Designing a minibinder against RecX

The target is the regulatory protein RecX from Anaerolineae.

Target sequence: MLQSKKRVADAIDYLQEQATLDAAYRRDDDIVHYEKIILVLKRMGYRRAVAYLKTEAAIWRAMKRKQEYDLYRVVLNMVLPPK

Starting binder sequence: SKEEKKKKEKKKEKAIIKAAKAIRKIIQDVDDKYDDDDDDDDDDDEEEDEEYNKDMIKRLKDLKKKAKKDPKMSKEEAEFAIDVIDAMIEQFED

Folding the sequences together gives this model.
Amino acid sequence: MLQSKKRVADAIDYLQEQATLDAAYRRDDDIVHYEKIILVLKRMGYRRAVAYLKTEAAIWRAMKRKQEYDLYRVVLNMVLPPK
Amino acid sequence: SKEEKKKKEKKKEKAIIKAAKAIRKIIQDVDDKYDDDDDDDDDDDEEEDEEYNKDMIKRLKDLKKKAKKDPKMSKEEAEFAIDVIDAMIEQFED
Repeated sequence: MLQSKKRVADAIDYLQEQATLDAAYRRDDDIVHYEKIILVLKRMGYRRAVAYLKTEAAIWRAMKRKQEYDLYRVVLNMVLPPK
Repeated sequence: SKEEKKKKEKKKEKAIIKAAKAIRKIIQDVDDKYDDDDDDDDDDDEEEDEEYNKDMIKRLKDLKKKAKKDPKMSKEEAEFAIDVIDAMIEQFED
């Protein structure tokens, strides 16, 4: 398995687990973000998916929406190569 | 007031969305330039593309300069646009 494909698969597993937990705790707003990110990771090529995630993080940062920004940063940290 | 706060947030949101559209065009232009899709090899995926990132940052900095000098943008609109552009540059510098 390619290293980037493994990192993406791990991110998808994480998001699916988070969506399951949030459904159990009735946090429906976050589920929409998880499903959207999963779709992006599955349907876009790696570089385009990363650019999309970076753009979303920048938008939420500028809107001062910390929870949304942090979600996109967590996903980015999972899919980007290790430092 | 609640109505004034809502109006201000809508103005801010519109300015941010407009800047995001300009950013997305830059992303498309850079993606087209580095037309490297189909990622068949681990070596291509081990590190971020340094040349791609440098070009992206350069274009974003140019957009920031244009926003600062744009006579069609109010000061408030320029500030919101610059906030988005700076946040975008931050994503590529890290």

All structures and effects on binding here are computational predictions, not measurements.

Round 1. What happens when the starting binder takes Tyr52 to Lys in helix 2 and Asp83 to Leu in helix 3? Result: It is predicted to bind much more weakly. Tyr52 originally rests against target Arg47, and Asp83 grazes target Ala62. The variant cannot be placed reliably, and neither substitution can be blamed alone.

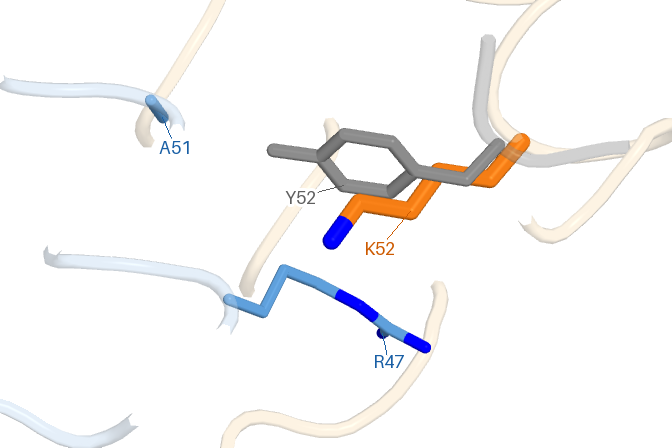
Binder Tyr52 to Lys, overlaid on the earlier pose, with the old side chain gray, the new orange, and target Arg47 and Ala51 blue. These views use one predicted model apiece and draw its polar contacts as dashes; the description keeps to bonds found in a majority of the models.

Round 2. How does Arg24 to Leu in binder helix 1 fare? Result: Predicted binding is about the same. A salt bridge to target Glu56 gives way to slight contact with target Thr55, suggesting that this charge pair contributes little.

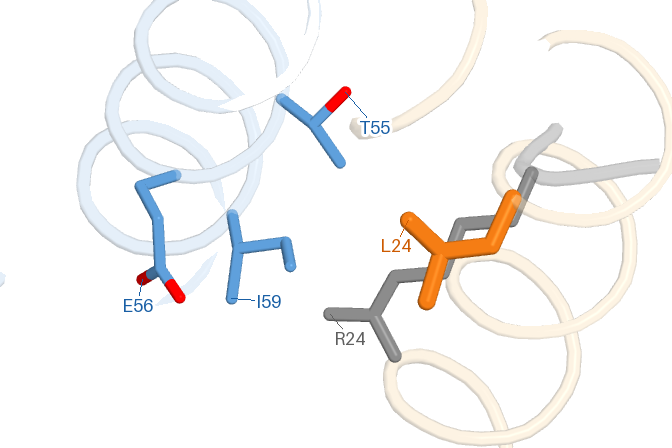
Arg24 to Leu near target Thr55, Glu56 and Ile59.

Round 3. What follows from Asp42 to Thr in the binder's loop and Val84 to Ser in helix 3? Result: The pair is predicted to destabilize the complex greatly. Beforehand, Asp42 brushes target Met1 and Leu2, and Val84 sits against target Ala62. No dependable pose emerges afterward, so contacts cannot explain the loss.

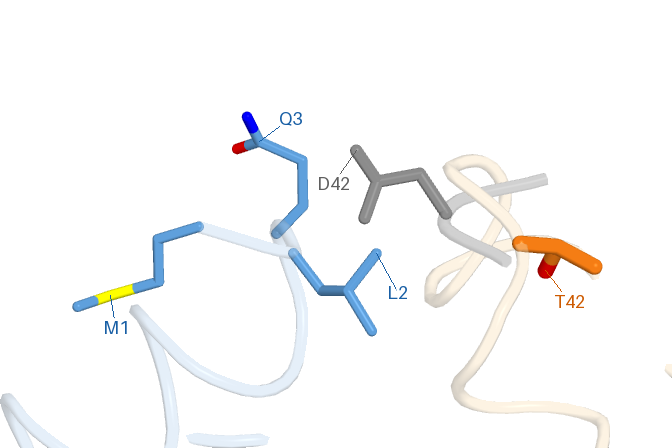
Asp42 to Thr, overlaid on the earlier pose, near target Met1, Leu2 and Gln3.

Round 4. What if the binder takes Asp36 to Ala and Asp40 to Glu in the loop, plus Ala87 to Ser in helix 3? Result: Modelled affinity hardly moves. Ala36 now skims target Arg47 and Arg48, position 40 loses a faint contact with target Leu2, and binder Tyr34 loses its hydrogen bond to Arg47. Ser87, nearly as small as alanine, still fits against target Ala58.

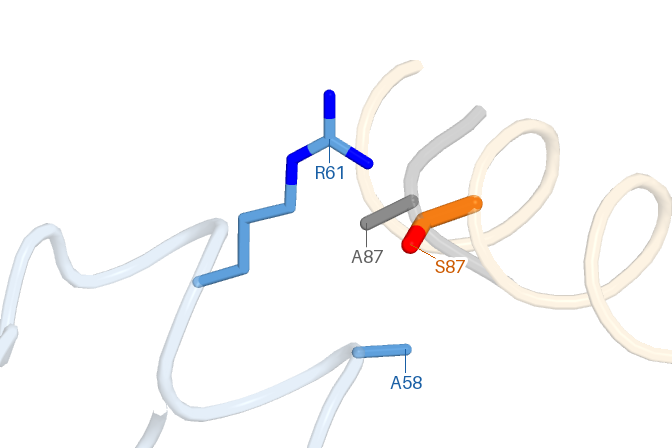
Ala87 to Ser beside target Ala58 and Arg61.

Round 5. What does Ala20 to Val do in binder helix 1? Result: The variant is predicted to bind more tightly and replaces the starting design as the current lead. Both side chains meet target Ile59, but valine may bury more of its nonpolar surface. Binder Ile16 and Met88 meanwhile lose contact with target Ala62 and Lys54, respectively.

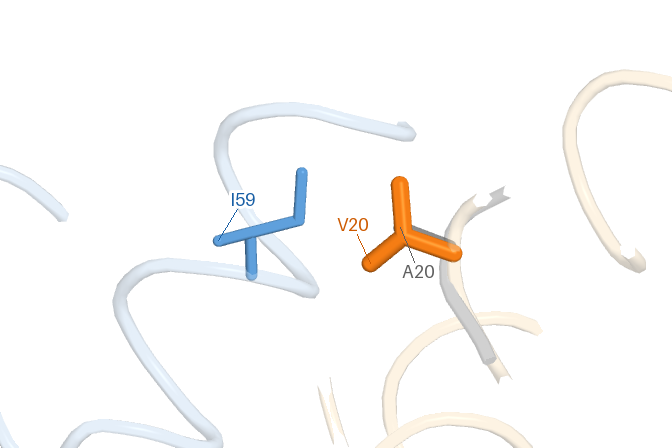
Ala20 to Val beside target Ile59.

Round 6. How does the current lead respond to Glu90 to Ser in helix 3? Result: It is predicted to bind far more weakly. Glu90 forms a salt bridge with target Arg61, which short, neutral serine cannot reproduce. The variant has no reliable pose, suggesting that this bridge helps anchor the helix.

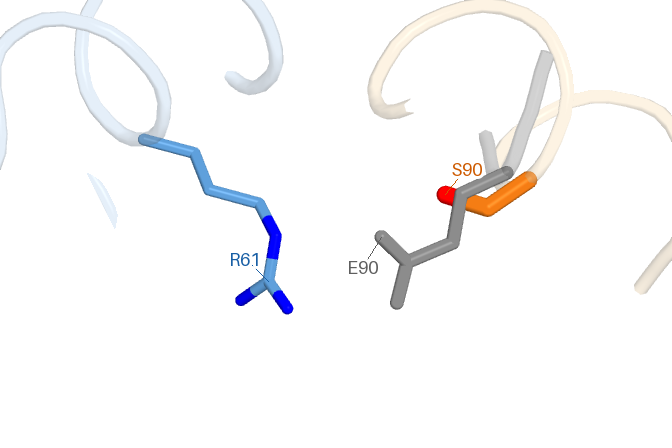
Glu90 to Ser, overlaid on the earlier pose, near target Arg61.

Round 7. What comes of Ala87 to Phe in binder helix 3? Result: A large destabilization of the complex is predicted. Ala87 nestles against target Ala58 and Arg61, where an aromatic ring probably lacks room, although the variant's pose is too uncertain to confirm this.

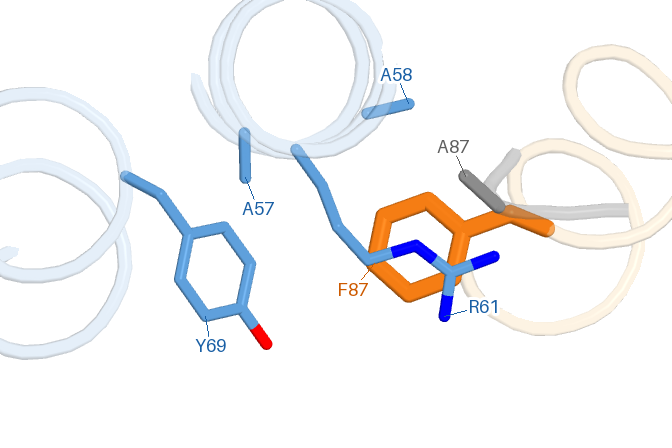
Ala87 to Phe near target Ala57, Ala58, Arg61 and Tyr69.

Round 8. What about Tyr34 to Leu in binder helix 1 with Asp49 to Asn in the loop? Result: Predicted binding holds level. Both original residues engage target Arg47, Tyr34 through a backbone hydrogen bond and Asp49 through a salt bridge. Asn49 lets go, but Leu34 leans on Arg47 and binder Met88 regains target Lys54, perhaps compensating.

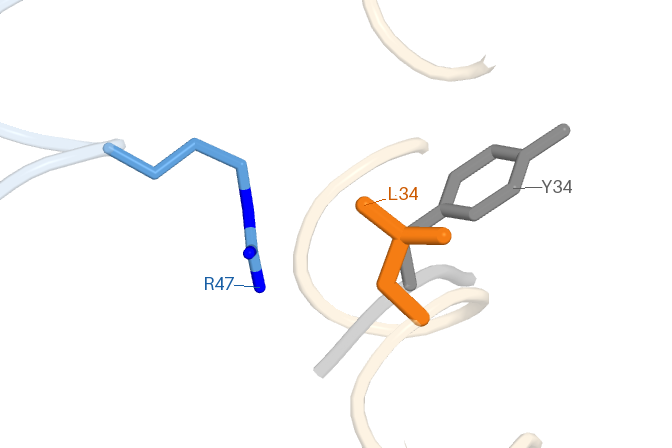
Tyr34 to Leu beside target Arg47.

Round 9. How does binder Arg24 to Lys compare? Result: Computed affinity is essentially unchanged. Lysine keeps the positive charge but loses the salt bridge to target Glu56, again implying that this bridge is dispensable.

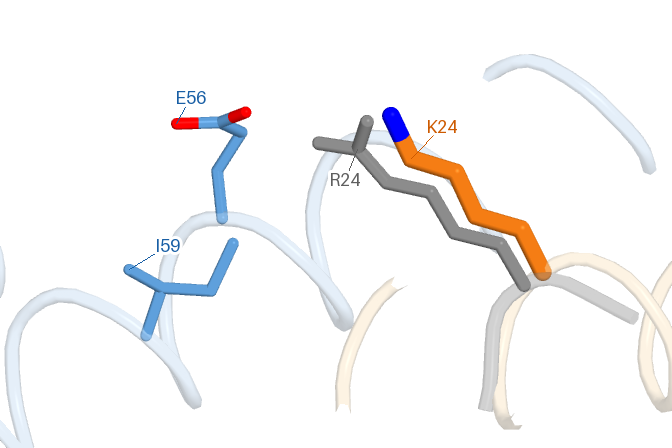
Arg24 to Lys near target Glu56 and Ile59.

Round 10. What is the effect of Glu46 to Tyr in the binder's loop? Result: The variant is predicted to bind more weakly. Glutamate bridges to target Arg7 and touches the target's own Tyr46. The new ring keeps the latter contact and adds target Val50, Leu80 and Pro81, but loses the bridge. Accommodating its bulk may shift the acidic loop unfavorably.

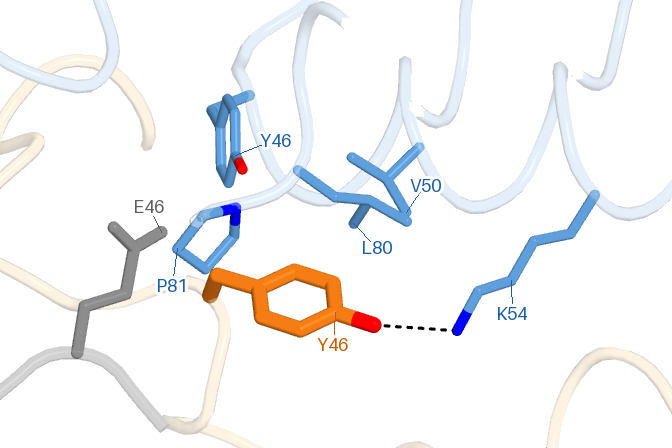
Glu46 to Tyr, with the old binder overlaid on the new pose, near target Tyr46, Val50, Leu80 and Pro81.

Round 11. What happens with Ala19 to Leu in binder helix 1 and Gln91 to Met in helix 3? Result: Together they are predicted to stabilize the complex, and both enter the current lead. Position 19 has no lasting target contact before or after. Met91 gives up glutamine's hydrogen bond to target Arg73, keeps target Lys54 and Ala58, and adds Ala57. Nonpolar contacts also shift elsewhere, with binder Ile23 gaining target Thr55 and binder Val20 loosening from target Ile59. Better overall packing is plausible, but neither substitution is isolated.

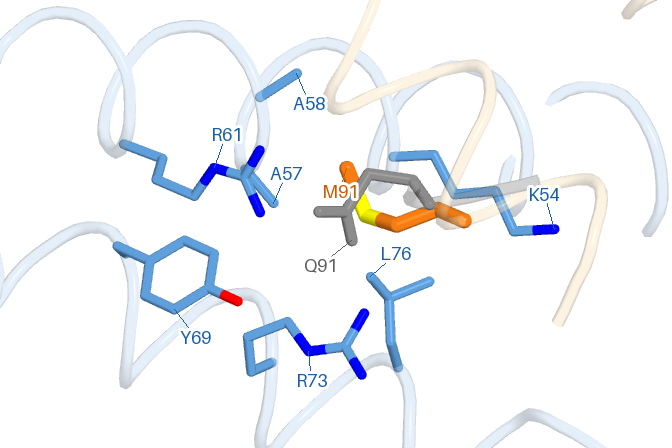
Gln91 to Met among target Lys54, Ala57, Ala58 and Arg73.

Round 12. What does Met91 to Asp do to the binder? Result: Predicted binding is comparable, and methionine stays. Aspartate retains target Lys54 and trades packing on target Ala57 and Ala58 for a salt bridge to target Arg73, apparently an even exchange.

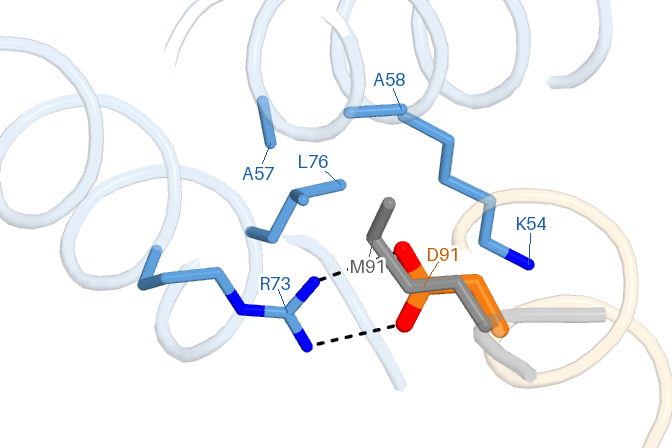
Met91 to Asp among target Lys54, Ala57, Ala58 and Arg73.

Round 13. How do Asp44 to Glu and Glu48 to Asp fare in the binder's loop? Result: The complex is predicted to be about as stable. Position 44 loses a glancing contact with target Gln3, and position 48 its salt bridge to target Arg47. Both remain acidic, so overall charge may matter more than exact pairing.

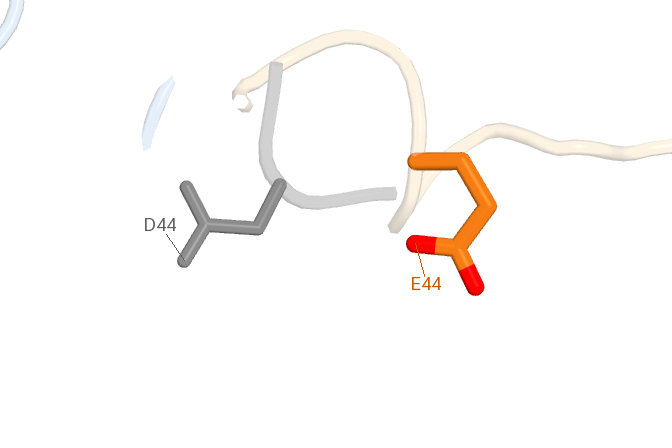
Asp44 to Glu, with the old binder overlaid on the new pose and no target residue close enough to draw.

Round 14. What follows from binder Tyr52 to Thr? Result: Expected affinity stays much the same. The shorter side chain loses the ring's contact with target Arg47. New salt bridges from binder Glu47 and Glu48 to target Arg7 and Lys54, respectively, may offset this.

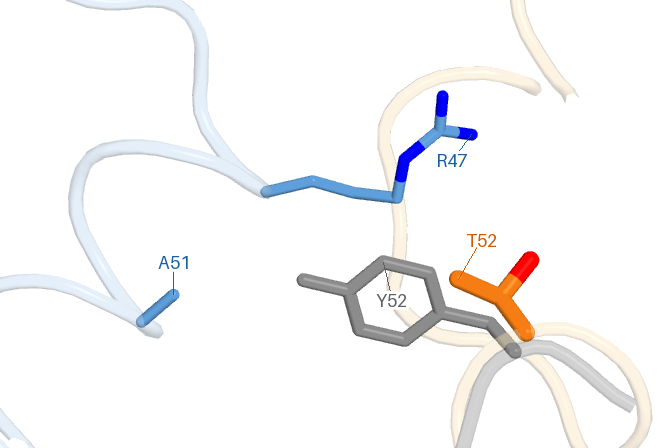
Binder Tyr52 to Thr near target Arg47 and Ala51.

Round 15. What if the binder combines Val20 to Arg and Ile23 to Val in helix 1 with Tyr52 to Phe? Result: It is predicted to bind much more tightly, and the current lead takes all three. Where Val20 only grazes target Ile59, Arg20 lies against it and forms a salt bridge with target Glu56, using both its hydrocarbon stem and its charged tip. Val23 keeps target Thr55, while Phe52, lacking the hydroxyl, keeps target Arg47 and adds nonpolar Ala51. Binder Arg24 also gains a hydrogen bond to target Tyr52. The credit cannot be divided among the substitutions.

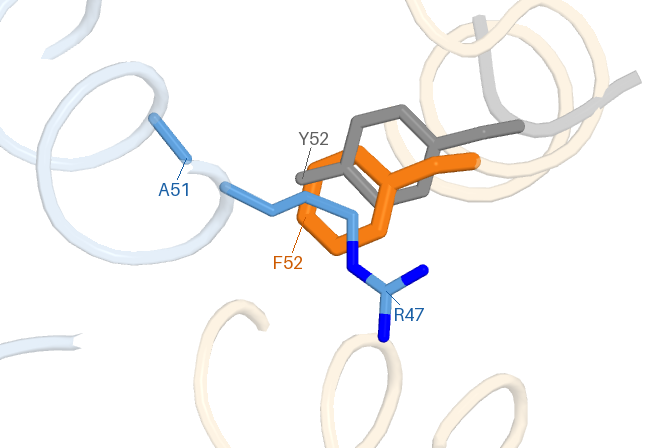
Binder Tyr52 to Phe near target Arg47 and Ala51.

Round 16. What does binder Asp42 to Thr do alone? Result: No appreciable change in binding is predicted. Either residue just brushes target Leu2, so this loop position appears peripheral, although binder Met91 loses contact with target Arg73.

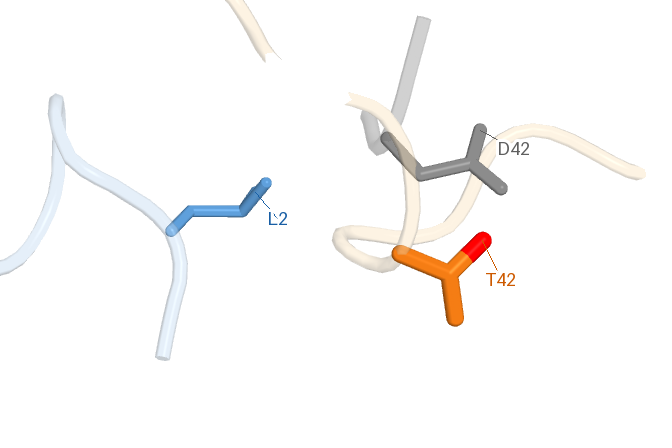
Asp42 to Thr near target Leu2.

Round 17. How does the binder respond to Arg20 to Tyr with Glu48 to Trp? Result: The pair is predicted to destabilize the complex severely. Tyr20 touches target Thr55 and Ile59 but offers Glu56 a hydrogen bond in place of a salt bridge. Trp48 only skims target Arg47, abandoning glutamate's bridge to target Lys54 and contacts with Leu80 and Pro81. Binder Arg24 also loses its bonds to target Tyr52 and Glu56. Losing several charge pairs at once is a plausible cause.

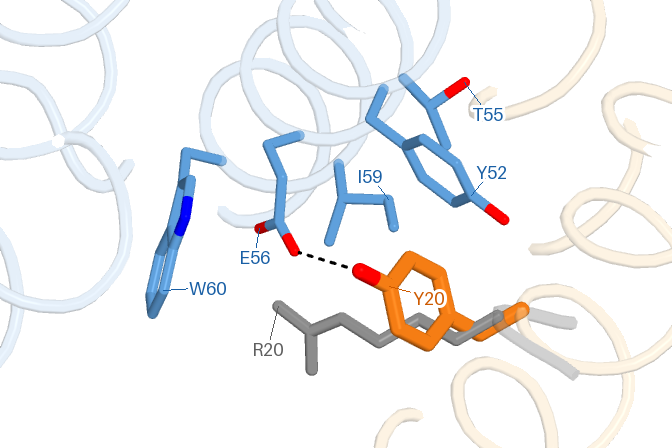
Arg20 to Tyr near target Thr55, Glu56 and Ile59.

Round 18. What comes of binder Arg24 to Tyr, Glu46 to Pro and Val84 to Ser? Result: Predicted binding roughly matches the current lead, which is retained. Tyr24 rests on target Tyr52 and Thr55 and replaces the bridge to Glu56 with a hydrogen bond. Pro46 releases target Gln3 and Arg7, but binder Asp44 takes over the Arg7 bridge, possibly compensating. Ser84 loses valine's packing on target Ile59 and Ala62. Both substitutions from round 3 are thus tolerated separately in later designs, suggesting that context matters.

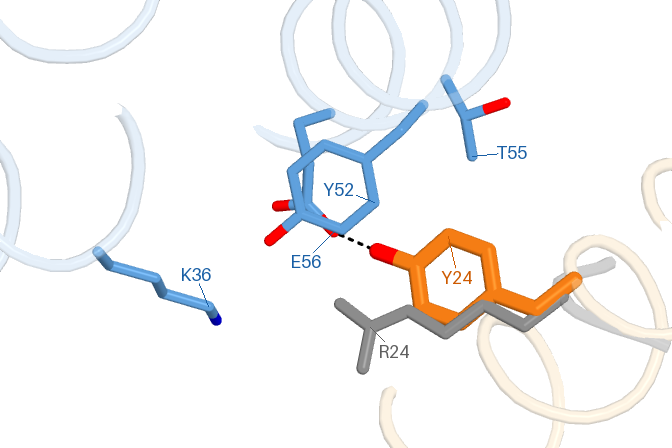
Arg24 to Tyr near target Lys36, Tyr52, Thr55 and Glu56.

The best design is that of round 15, predicted to bind far more tightly than the start. It carries Ala19 to Leu, Ala20 to Arg (by way of Val), Ile23 to Val, Tyr52 to Phe and Gln91 to Met.

Final binder sequence: SKEEKKKKEKKKEKAIIKLRKAVRKIIQDVDDKYDDDDDDDDDDDEEEDEEFNKDMIKRLKDLKKKAKKDPKMSKEEAEFAIDVIDAMIEMFED

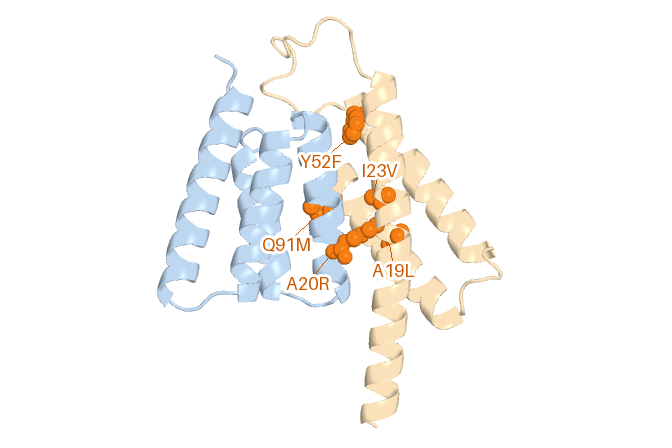
The final complex, with the target pale blue, the binder pale orange and side chains that differ from the start as orange spheres.

The predictions favor a nonpolar binder face along target Ala51, Thr55, Ala58, Ile59 and Ala62. Binder Ile16, Val23, Ile27, Phe52, Phe80, Val84, Met88 and Phe92 supply it, with a small residue at 87. Around it they favor complementary charges: binder Glu90 for target Arg61, binder Arg20 for target Glu56, binder Asp31 and Asp32 for target Arg48, and an acidic loop facing target Arg7, Arg47 and Lys54.

Binder position 24 accepts varied side chains, and 91 takes either methionine for packing or aspartate for charge pairing. The predictions argue against bulky rings at 87 or 46 and against removing the charge at 90. They also disfavor Tyr20 with Trp48, Lys52 with Leu83, and Thr42 with Ser84, although those penalties appear only in pairs.